# Substitutions in a nanobody against an endonuclease

The target is an endonuclease from unclassified Candidatus Omnitrophota.

Target sequence: MASWVVYIIEKRGHYYAGMTTDLPHRLRQHQVAVAKYAEAQPSRHAAAQRERQIKGWSRAKKERLWTAGGR

Starting nanobody, numbered sequentially: QVQLQESGGGLVQAGGSLRLSCAASAAIPPNGFVGWYRQAPGKERAAAAAAIGNTLVFAADSVKGRFTISRDNAKNTVYLQMNSLKPEDTAVYYCAAPGGYGDGYDYWGQGTQVTVSS

Modelled complex:
């Protein structure tokens, strides 16, 4: 099982992407209980690359991760 | 606005299984995050398991290999399958999901009691 997760949260109408090996703990640090989206990644390096990719996307493209499968 | 309602809780003997349901009043994002949380007597609510679609992205060490999540998007329903139940799994179980586009709210059910007798 991969230990790295890339996630998206929403705060004040904005999306923020991050990565972690302990999703519930990280969400508590952000003072949220639920993420908008999360996906497993096989390594820290893969997670970092995916996080950077997602951060570069428009709001609408990020939203497609949970509505239309992430394209 | 989405309303969530858990069902399927009850009394079960140790070693048994239960399947909890989380019915949503409207479509939830098909590839969105859904989490199951639990609150045991005298403790804070803690994450038990979470998934994207049918794929776990988190399971607490205490439930690994025993809990799985699946969903039926046509019925707007998410399931928590709990196997090999132990007395320490006794808790109120809640499902939670994020809101849709831009509404900013997380949605929680009111909870369903699971009691595991020894």
């Amino acid at each position: 099982m991969a230990s790295w997760v890339v996630y998206i949260i929403e705060k004040r109408g904005h999306y923020y992407a991050g990565m972690t090996t302990d999703l519930p703990h990280r969400l508590r640090q952000h003072q949220v209980a639920v993420a908008k989206y999360a996906e497993a990644q096989p390594s820290r390096h893969a997670a970092a690359q995916r996080e950077r990719q997602i951060k570069g996307w428009s709001r609408a493209k990020k939203e497609r991760l949970w509505t239309a499968g992430g394209r | 606005q989405v309303q969530l309602q858990e069902s399927g809780g009850g009394l079960v003997q140790a070693g048994g299984s239960l399947r909890l349901s989380c019915a949503a009043s409207a479509a939830i994002p098909p590839n969105g995050f859904v989490g199951w949380y639990r609150q045991a007597p005298g403790k804070e609510r803690a994450a038990a398991a979470a998934a994207i679609g049918n794929t776990l992205v988190f399971a607490a060490d205490s439930v690994k290999g025993r809990f799985t999540i699946s969903r039926d998007n046509a019925k707007n329903t998410v399931y928590l399958q709990m196997n090999s139940l132990k007395p320490e799994d006794t808790a109120v179980y809640y499902c939670a999901a994020p809101g849709g586009y831009g509404d900013g709210y997380d949605y929680w059910g009111q909870g369903t009691q699971v009691t595991v007798s020894s």

All structures and binding effects described here are computed predictions, not laboratory measurements.

1. Q: Binder Asn31, in CDR1, hydrogen-bonds to the backbones of target Leu65 and Trp66. Is weaker binding predicted for N31S? A: Yes, weaker binding is predicted, so the starting design remains the incumbent. Serine keeps target Trp66 and touches Gly69 but loses the Leu65 bond, probably because it is too short.

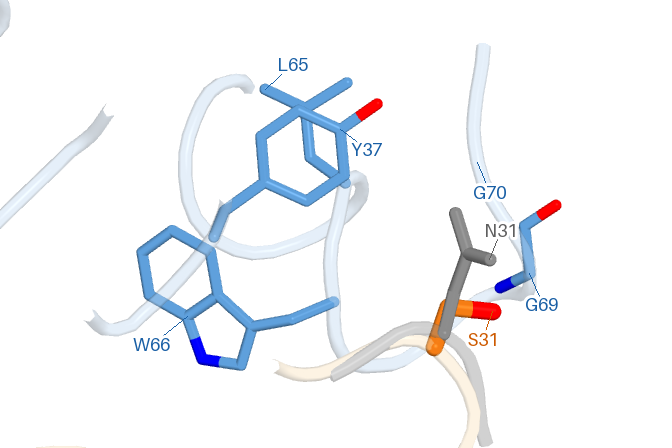
N31S near target Leu65 and Trp66, with the old side chain gray, the new one orange and target residues blue. Throughout, dashed lines are the polar contacts of just the one model drawn; the description keeps to bonds found in a majority of the models.

2. Q: Binder Phe33, in CDR1, rests against target Val34 and Ala35 and shares a backbone hydrogen bond with Lys36. What does F33W do to binding? A: It greatly impairs predicted binding. No reliable placement emerges; tryptophan's double ring may be too bulky here.

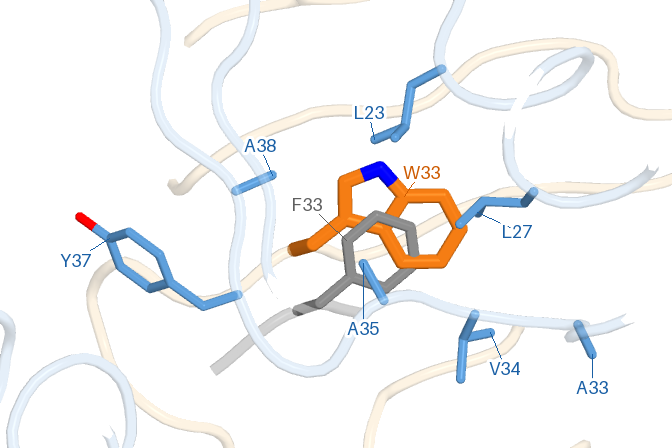
F33W near target Leu23, Val34 and Ala35.

3. Q: Binder Pro29 (CDR1) touches target Trp66, and binder Tyr101 (CDR3) touches target Glu63. With P29N and Y101F, is the binder expected to hold on more firmly? A: No, less firmly, by prediction. The variant cannot be placed reliably, and neither substitution can be blamed alone.

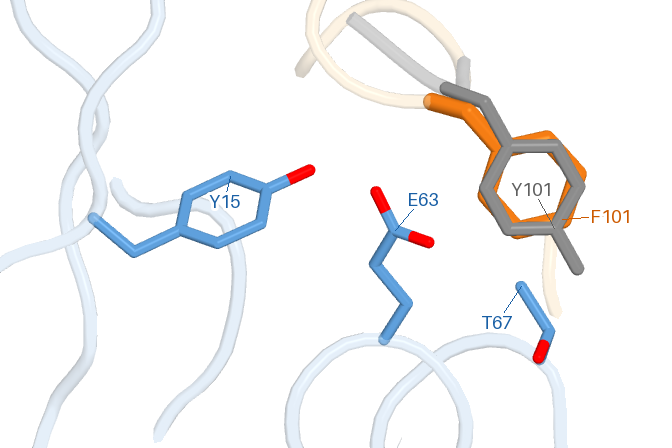
Y101F near target Tyr15, Glu63 and Thr67.

4. Q: Binder Phe33 lies against target Val34 and Ala35, and binder Tyr101 against target Glu63. Would you keep or drop a variant combining F33Y and Y101H? A: Keep it; predicted binding improves, making it the incumbent. Tyr33 additionally reaches target Leu23 and Leu27, His101 has no stable partner, and binder Pro98 loses target Ala35. Broader hydrophobic packing may help, though the substitutions' effects cannot be separated.

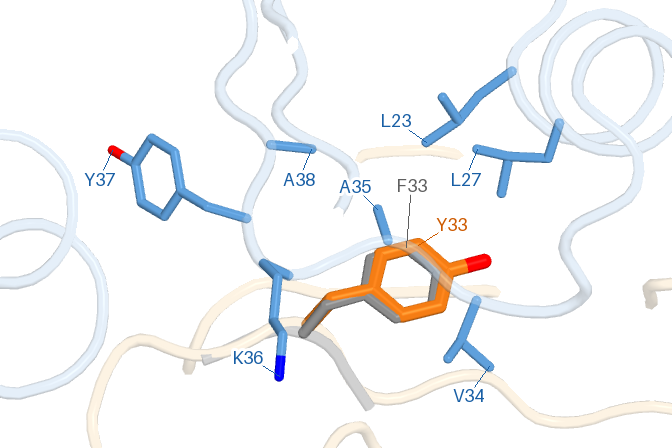
F33Y near target Leu23, Leu27 and Val34.

5. Q: Binder Ile52, in CDR2, contacts target strand residues Tyr37 and Ala38. Is weaker binding predicted for I52F? A: No, better binding is predicted, and this variant becomes the incumbent. Phenylalanine keeps both contacts and adds target Trp66, plausibly bridging strand and helix with its nonpolar ring. Binder Tyr33 and Asp106 gain target Ala38 and Ala33 respectively, while binder Pro30 and Asn31 let go of target Thr67 and Trp66.

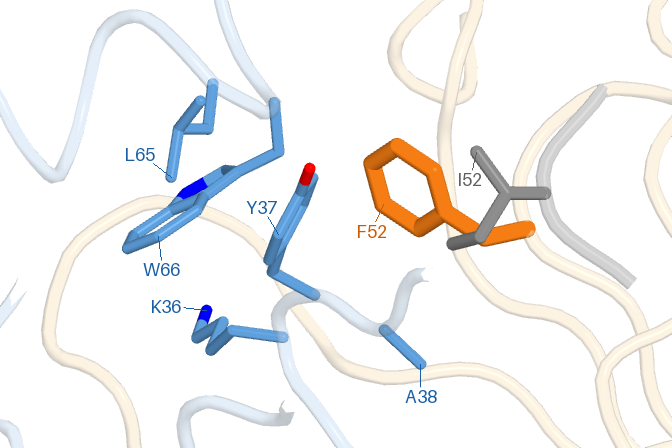
I52F near target Tyr37, Ala38 and Trp66.

6. Q: Binder Phe52 now spans target Tyr37, Ala38 and Trp66. What does F52Y do to binding? A: It severely impairs modelled binding. Tyrosine hydrogen-bonds to the backbone of target Leu65 but loses Trp66, and binder Tyr33 loses target Ala38. Accommodating the hydroxyl seems to cost more in packing than the bond repays.

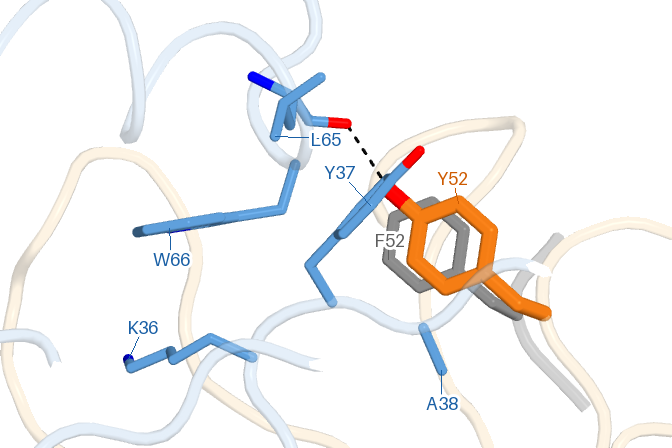
F52Y near target Tyr37, Leu65 and Trp66.

7. Q: Binder Val57, in CDR2, sits against target Ala38. Is V57P expected to give a firmer hold? A: No, a far weaker one is predicted. No dependable arrangement emerges; proline, which restricts the backbone and lacks an amide hydrogen, may distort this segment.

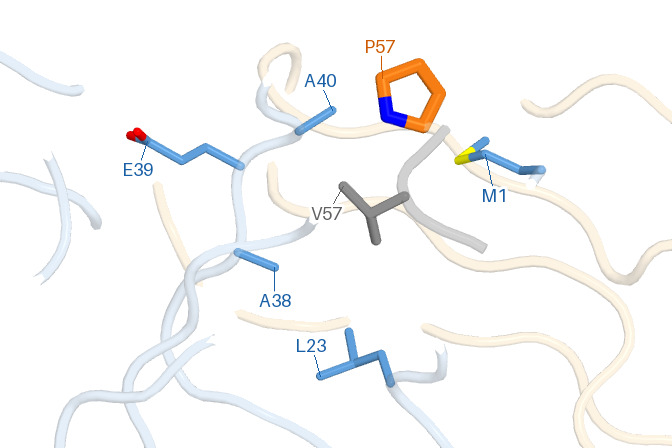
V57P laid onto the earlier design's pose, near target Ala38 and Glu39.

8. Q: In the incumbent, binder His101 contacts target Thr67. Would you keep or drop H101K? A: Keep it; computed binding improves, and it becomes the incumbent. Lysine only grazes target Thr67, so contacts do not explain the gain. Attraction to target Glu63 is conceivable, but no salt bridge appears.

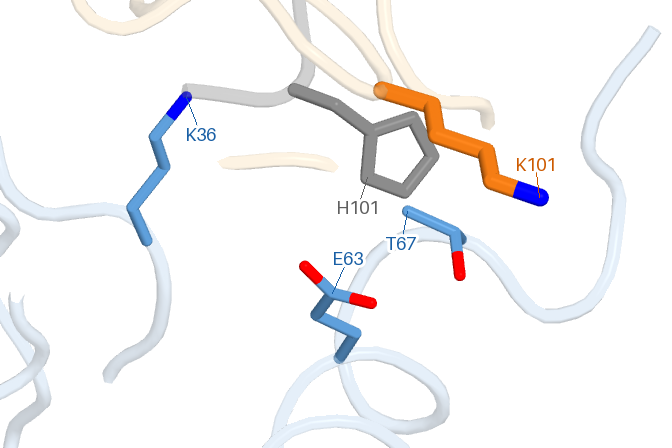
H101K near target Glu63 and Thr67.

9. Q: The backbone of binder Gly99, in CDR3, hydrogen-bonds to target Lys36. Is weaker binding expected from G99R? A: Yes, much weaker binding is expected. Arginine preserves that bond, but binder Asp103 loses its own backbone bond to the same lysine. A bulky, positive side chain may reshape the loop or repel the lysine.

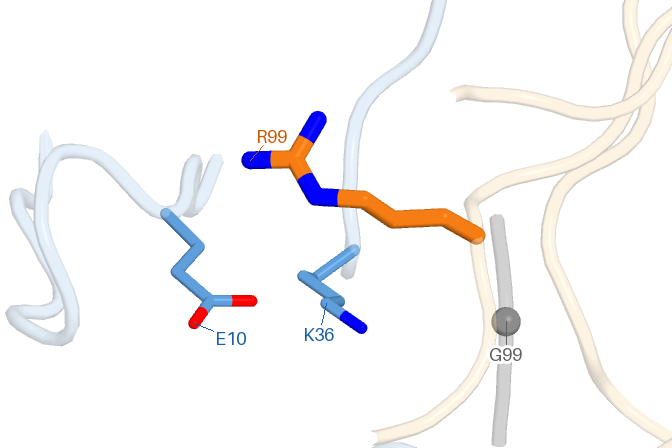
G99R near target Glu10 and Lys36.

10. Q: Binder Tyr33 nestles among target Leu23, Val34, Ala35 and Ala38. What does Y33H do to binding? A: It sharply reduces predicted binding. The binder's placement becomes uncertain; a smaller, more polar ring probably suits this hydrophobic patch poorly.

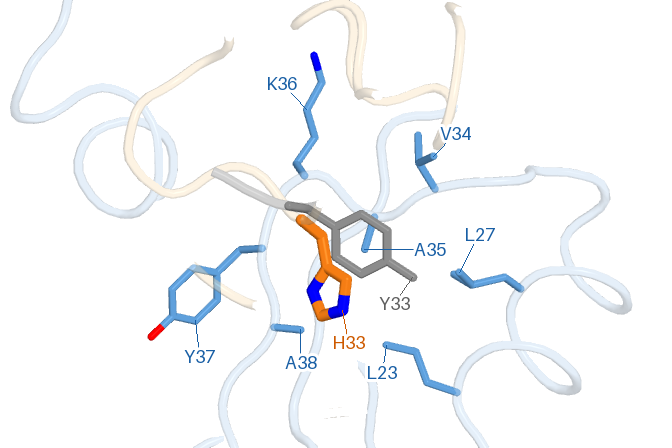
Y33H laid onto the earlier design's pose, near target Leu23 and Val34.

11. Q: Binder Gly99 engages target Lys36 through its backbone. With G99E, is the binder expected to hold on more firmly? A: No, far less firmly, by prediction. Glutamate finds no lasting contact, and binder Asp103 and Asp106 lose hydrogen bonds to target Lys36 and Ala33, although binder Tyr105 gains target Val32 and Ala33. Since both charges fare badly, the loop likely needs glycine's smallness or flexibility.

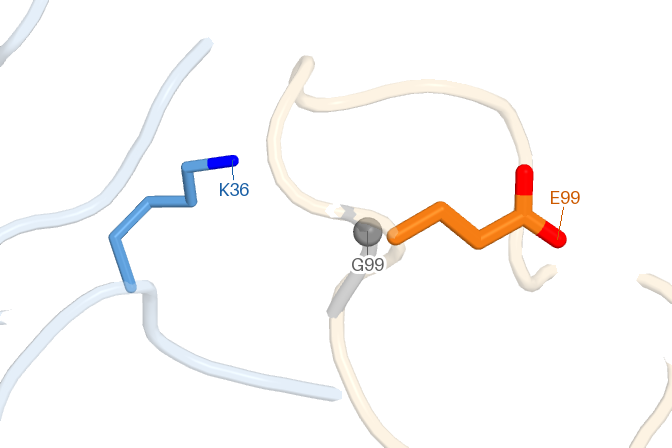
G99E near target Lys36.

12. Q: Binder Tyr33 covers target Leu23, Val34, Ala35 and Ala38. Would you keep or drop Y33N? A: Drop it; predicted binding suffers greatly. No trustworthy complex emerges, and a short polar amide presumably cannot replace the ring's broad packing surface.

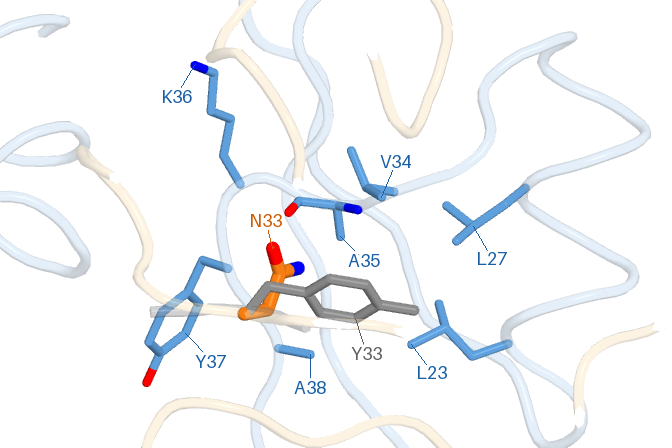
Y33N laid onto the earlier design's pose, near target Val34 and Ala38.

13. Q: In CDR3, binder Pro98 leans on target Val34 and Lys36, while binder Gly99 bonds to that lysine. Is weaker binding predicted for P98D with G99D? A: Yes, far weaker binding is predicted. The variant has no reliable placement. Lost packing and altered loop shape may outweigh any attraction to the lysine, but each substitution's share is unknown.

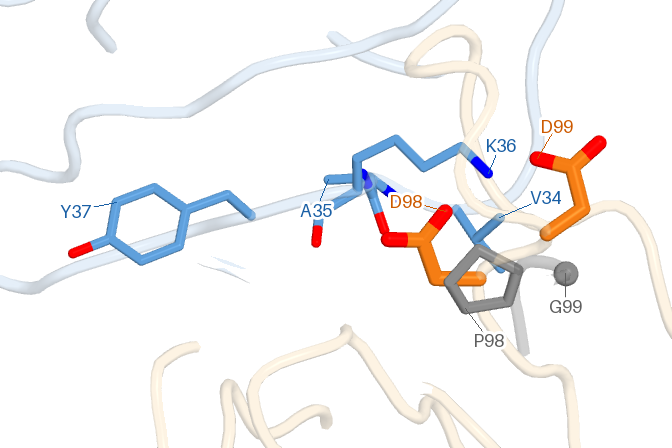
P98D and G99D laid onto the earlier design's pose, near target Val34 and Lys36.

14. Q: Binder Tyr33 meets the target's nonpolar Leu23, Val34, Ala35 and Ala38. What does Y33S do to binding? A: It greatly impairs computed binding. Serine hydrogen-bonds to the backbone of target Ala35, but the ring's packing disappears and binder Asp106 loses target Val34. Filling this patch apparently matters more than bonding to it.

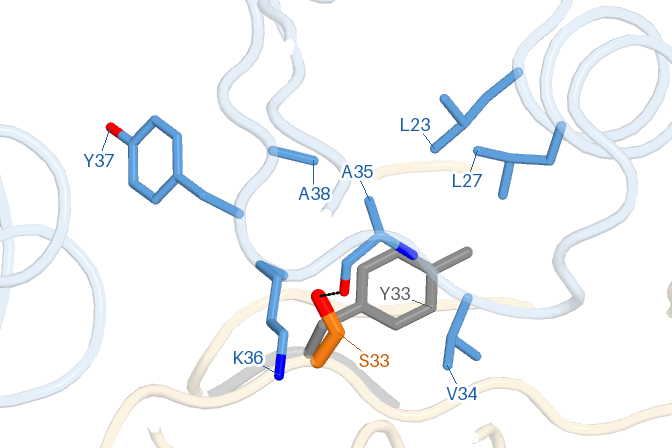
Y33S near target Leu23, Val34 and Ala35.

15. Q: Binder Pro29 now only brushes target Trp66. Is P29V predicted to give a firmer hold? A: No, a much weaker one is expected. Valine makes no persistent contact, and so small a change hardly explains the loss. Proline's rigidity may help shape CDR1.

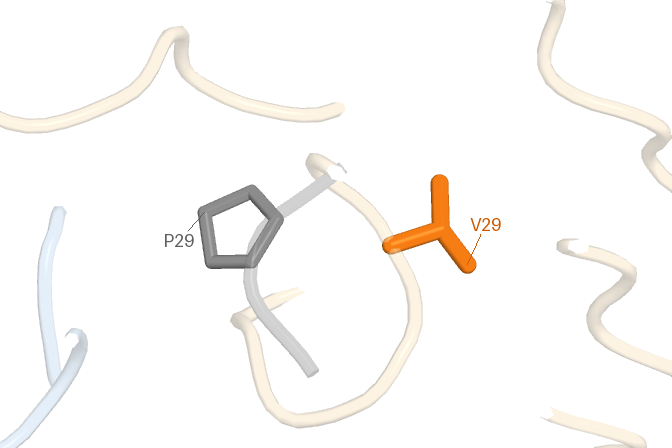
P29V with the old binder laid onto the new pose and no target residue close enough to draw.

16. Q: Binder Phe58, in CDR2, rests on Pro24 in a target helix. Would you keep or drop F58V? A: Drop it; modelled binding suffers badly. Valine touches both target Leu23 and Pro24, but the binder shifts position. An aromatic face against the proline ring may seat it better.

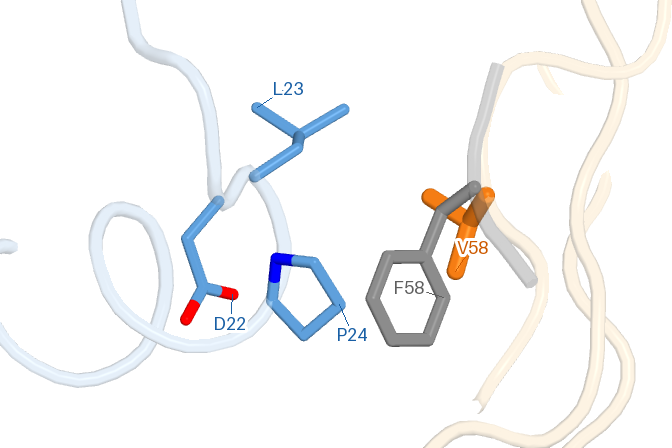
F58V near target Asp22, Leu23 and Pro24.

17. Q: Binder Pro98 contacts target Val34 and Lys36. Is weaker binding expected from P98V? A: Yes, much weaker binding is expected. The bound arrangement becomes uncertain. Because valine is also small and nonpolar, proline's backbone constraint is probably what matters.

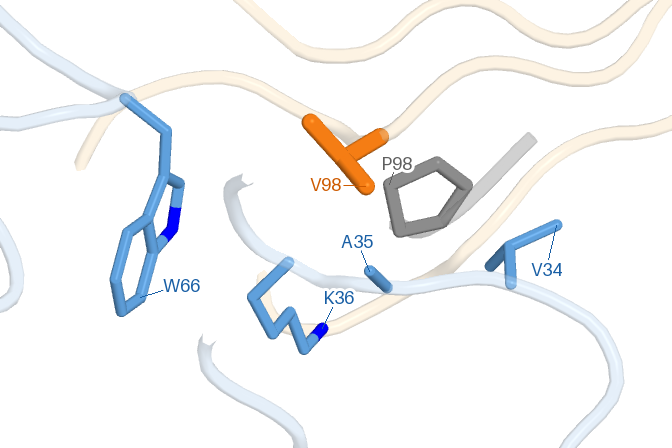
P98V near target Val34, Ala35 and Lys36.

18. Q: Binder Phe52 lies against target Tyr37, Ala38 and Trp66. What does F52R do to binding? A: It strongly impairs predicted binding. Arginine retains target Tyr37 and Ala38, bonding to the latter's backbone, but loses Trp66. CDR1 regains target Trp66 and Thr67, while binder Tyr33 and Asp103 lose target Ala38 and Lys36. As with tyrosine, a hydrogen bond seems a poor exchange for aromatic packing.

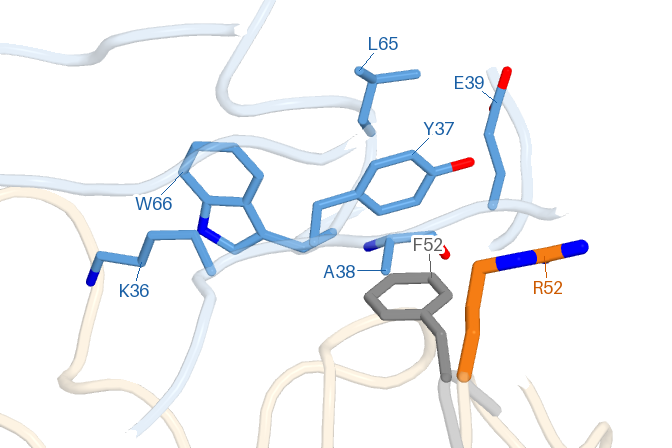
F52R near target Tyr37, Ala38 and Trp66.

The best design overall is variant 8, which carries F33Y, I52F and Y101K relative to the start and is predicted to bind far better.

Final sequence: QVQLQESGGGLVQAGGSLRLSCAASAAIPPNGYVGWYRQAPGKERAAAAAAFGNTLVFAADSVKGRFTISRDNAKNTVYLQMNSLKPEDTAVYYCAAPGGKGDGYDYWGQGTQVTVSS

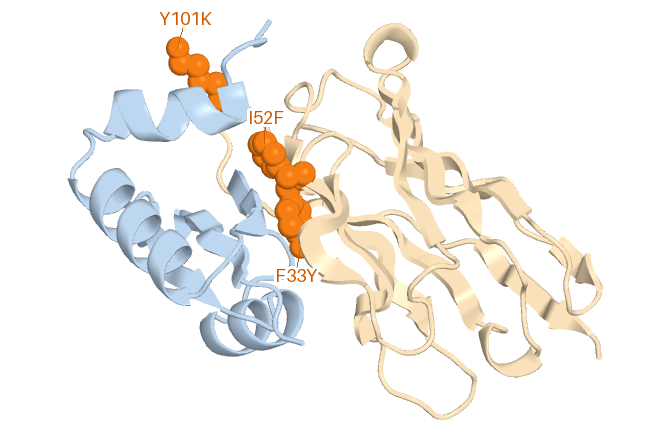
The final complex, with the target pale blue, the binder pale orange and side chains that differ from the start as orange spheres.

The predictions favor a binder that covers this target's nonpolar surface with well-fitted aromatic rings. Binder Tyr33 lies on target Leu23, Val34, Ala35 and Ala38; binder Phe52 spans target Tyr37, Ala38 and Trp66; and binder Phe58 meets target Pro24. In CDR3, they favor rigid Pro98 and tiny Gly99, with the loop's backbone bonding to target Lys36. Lysine is preferred over histidine at binder position 101, and proline is favored at 29, although neither makes much contact. Binder Tyr37, Asp106 and Trp108 also gather around target Ala33, but their alternatives are untested.

The predictions discourage smaller polar residues or tryptophan at binder position 33, a hydroxyl or positive charge at 52, proline at 57, valine at 58, and charged side chains at 99. In these variants, a new hydrogen bond to the target's backbone does not make up for lost aromatic packing in predicted binding.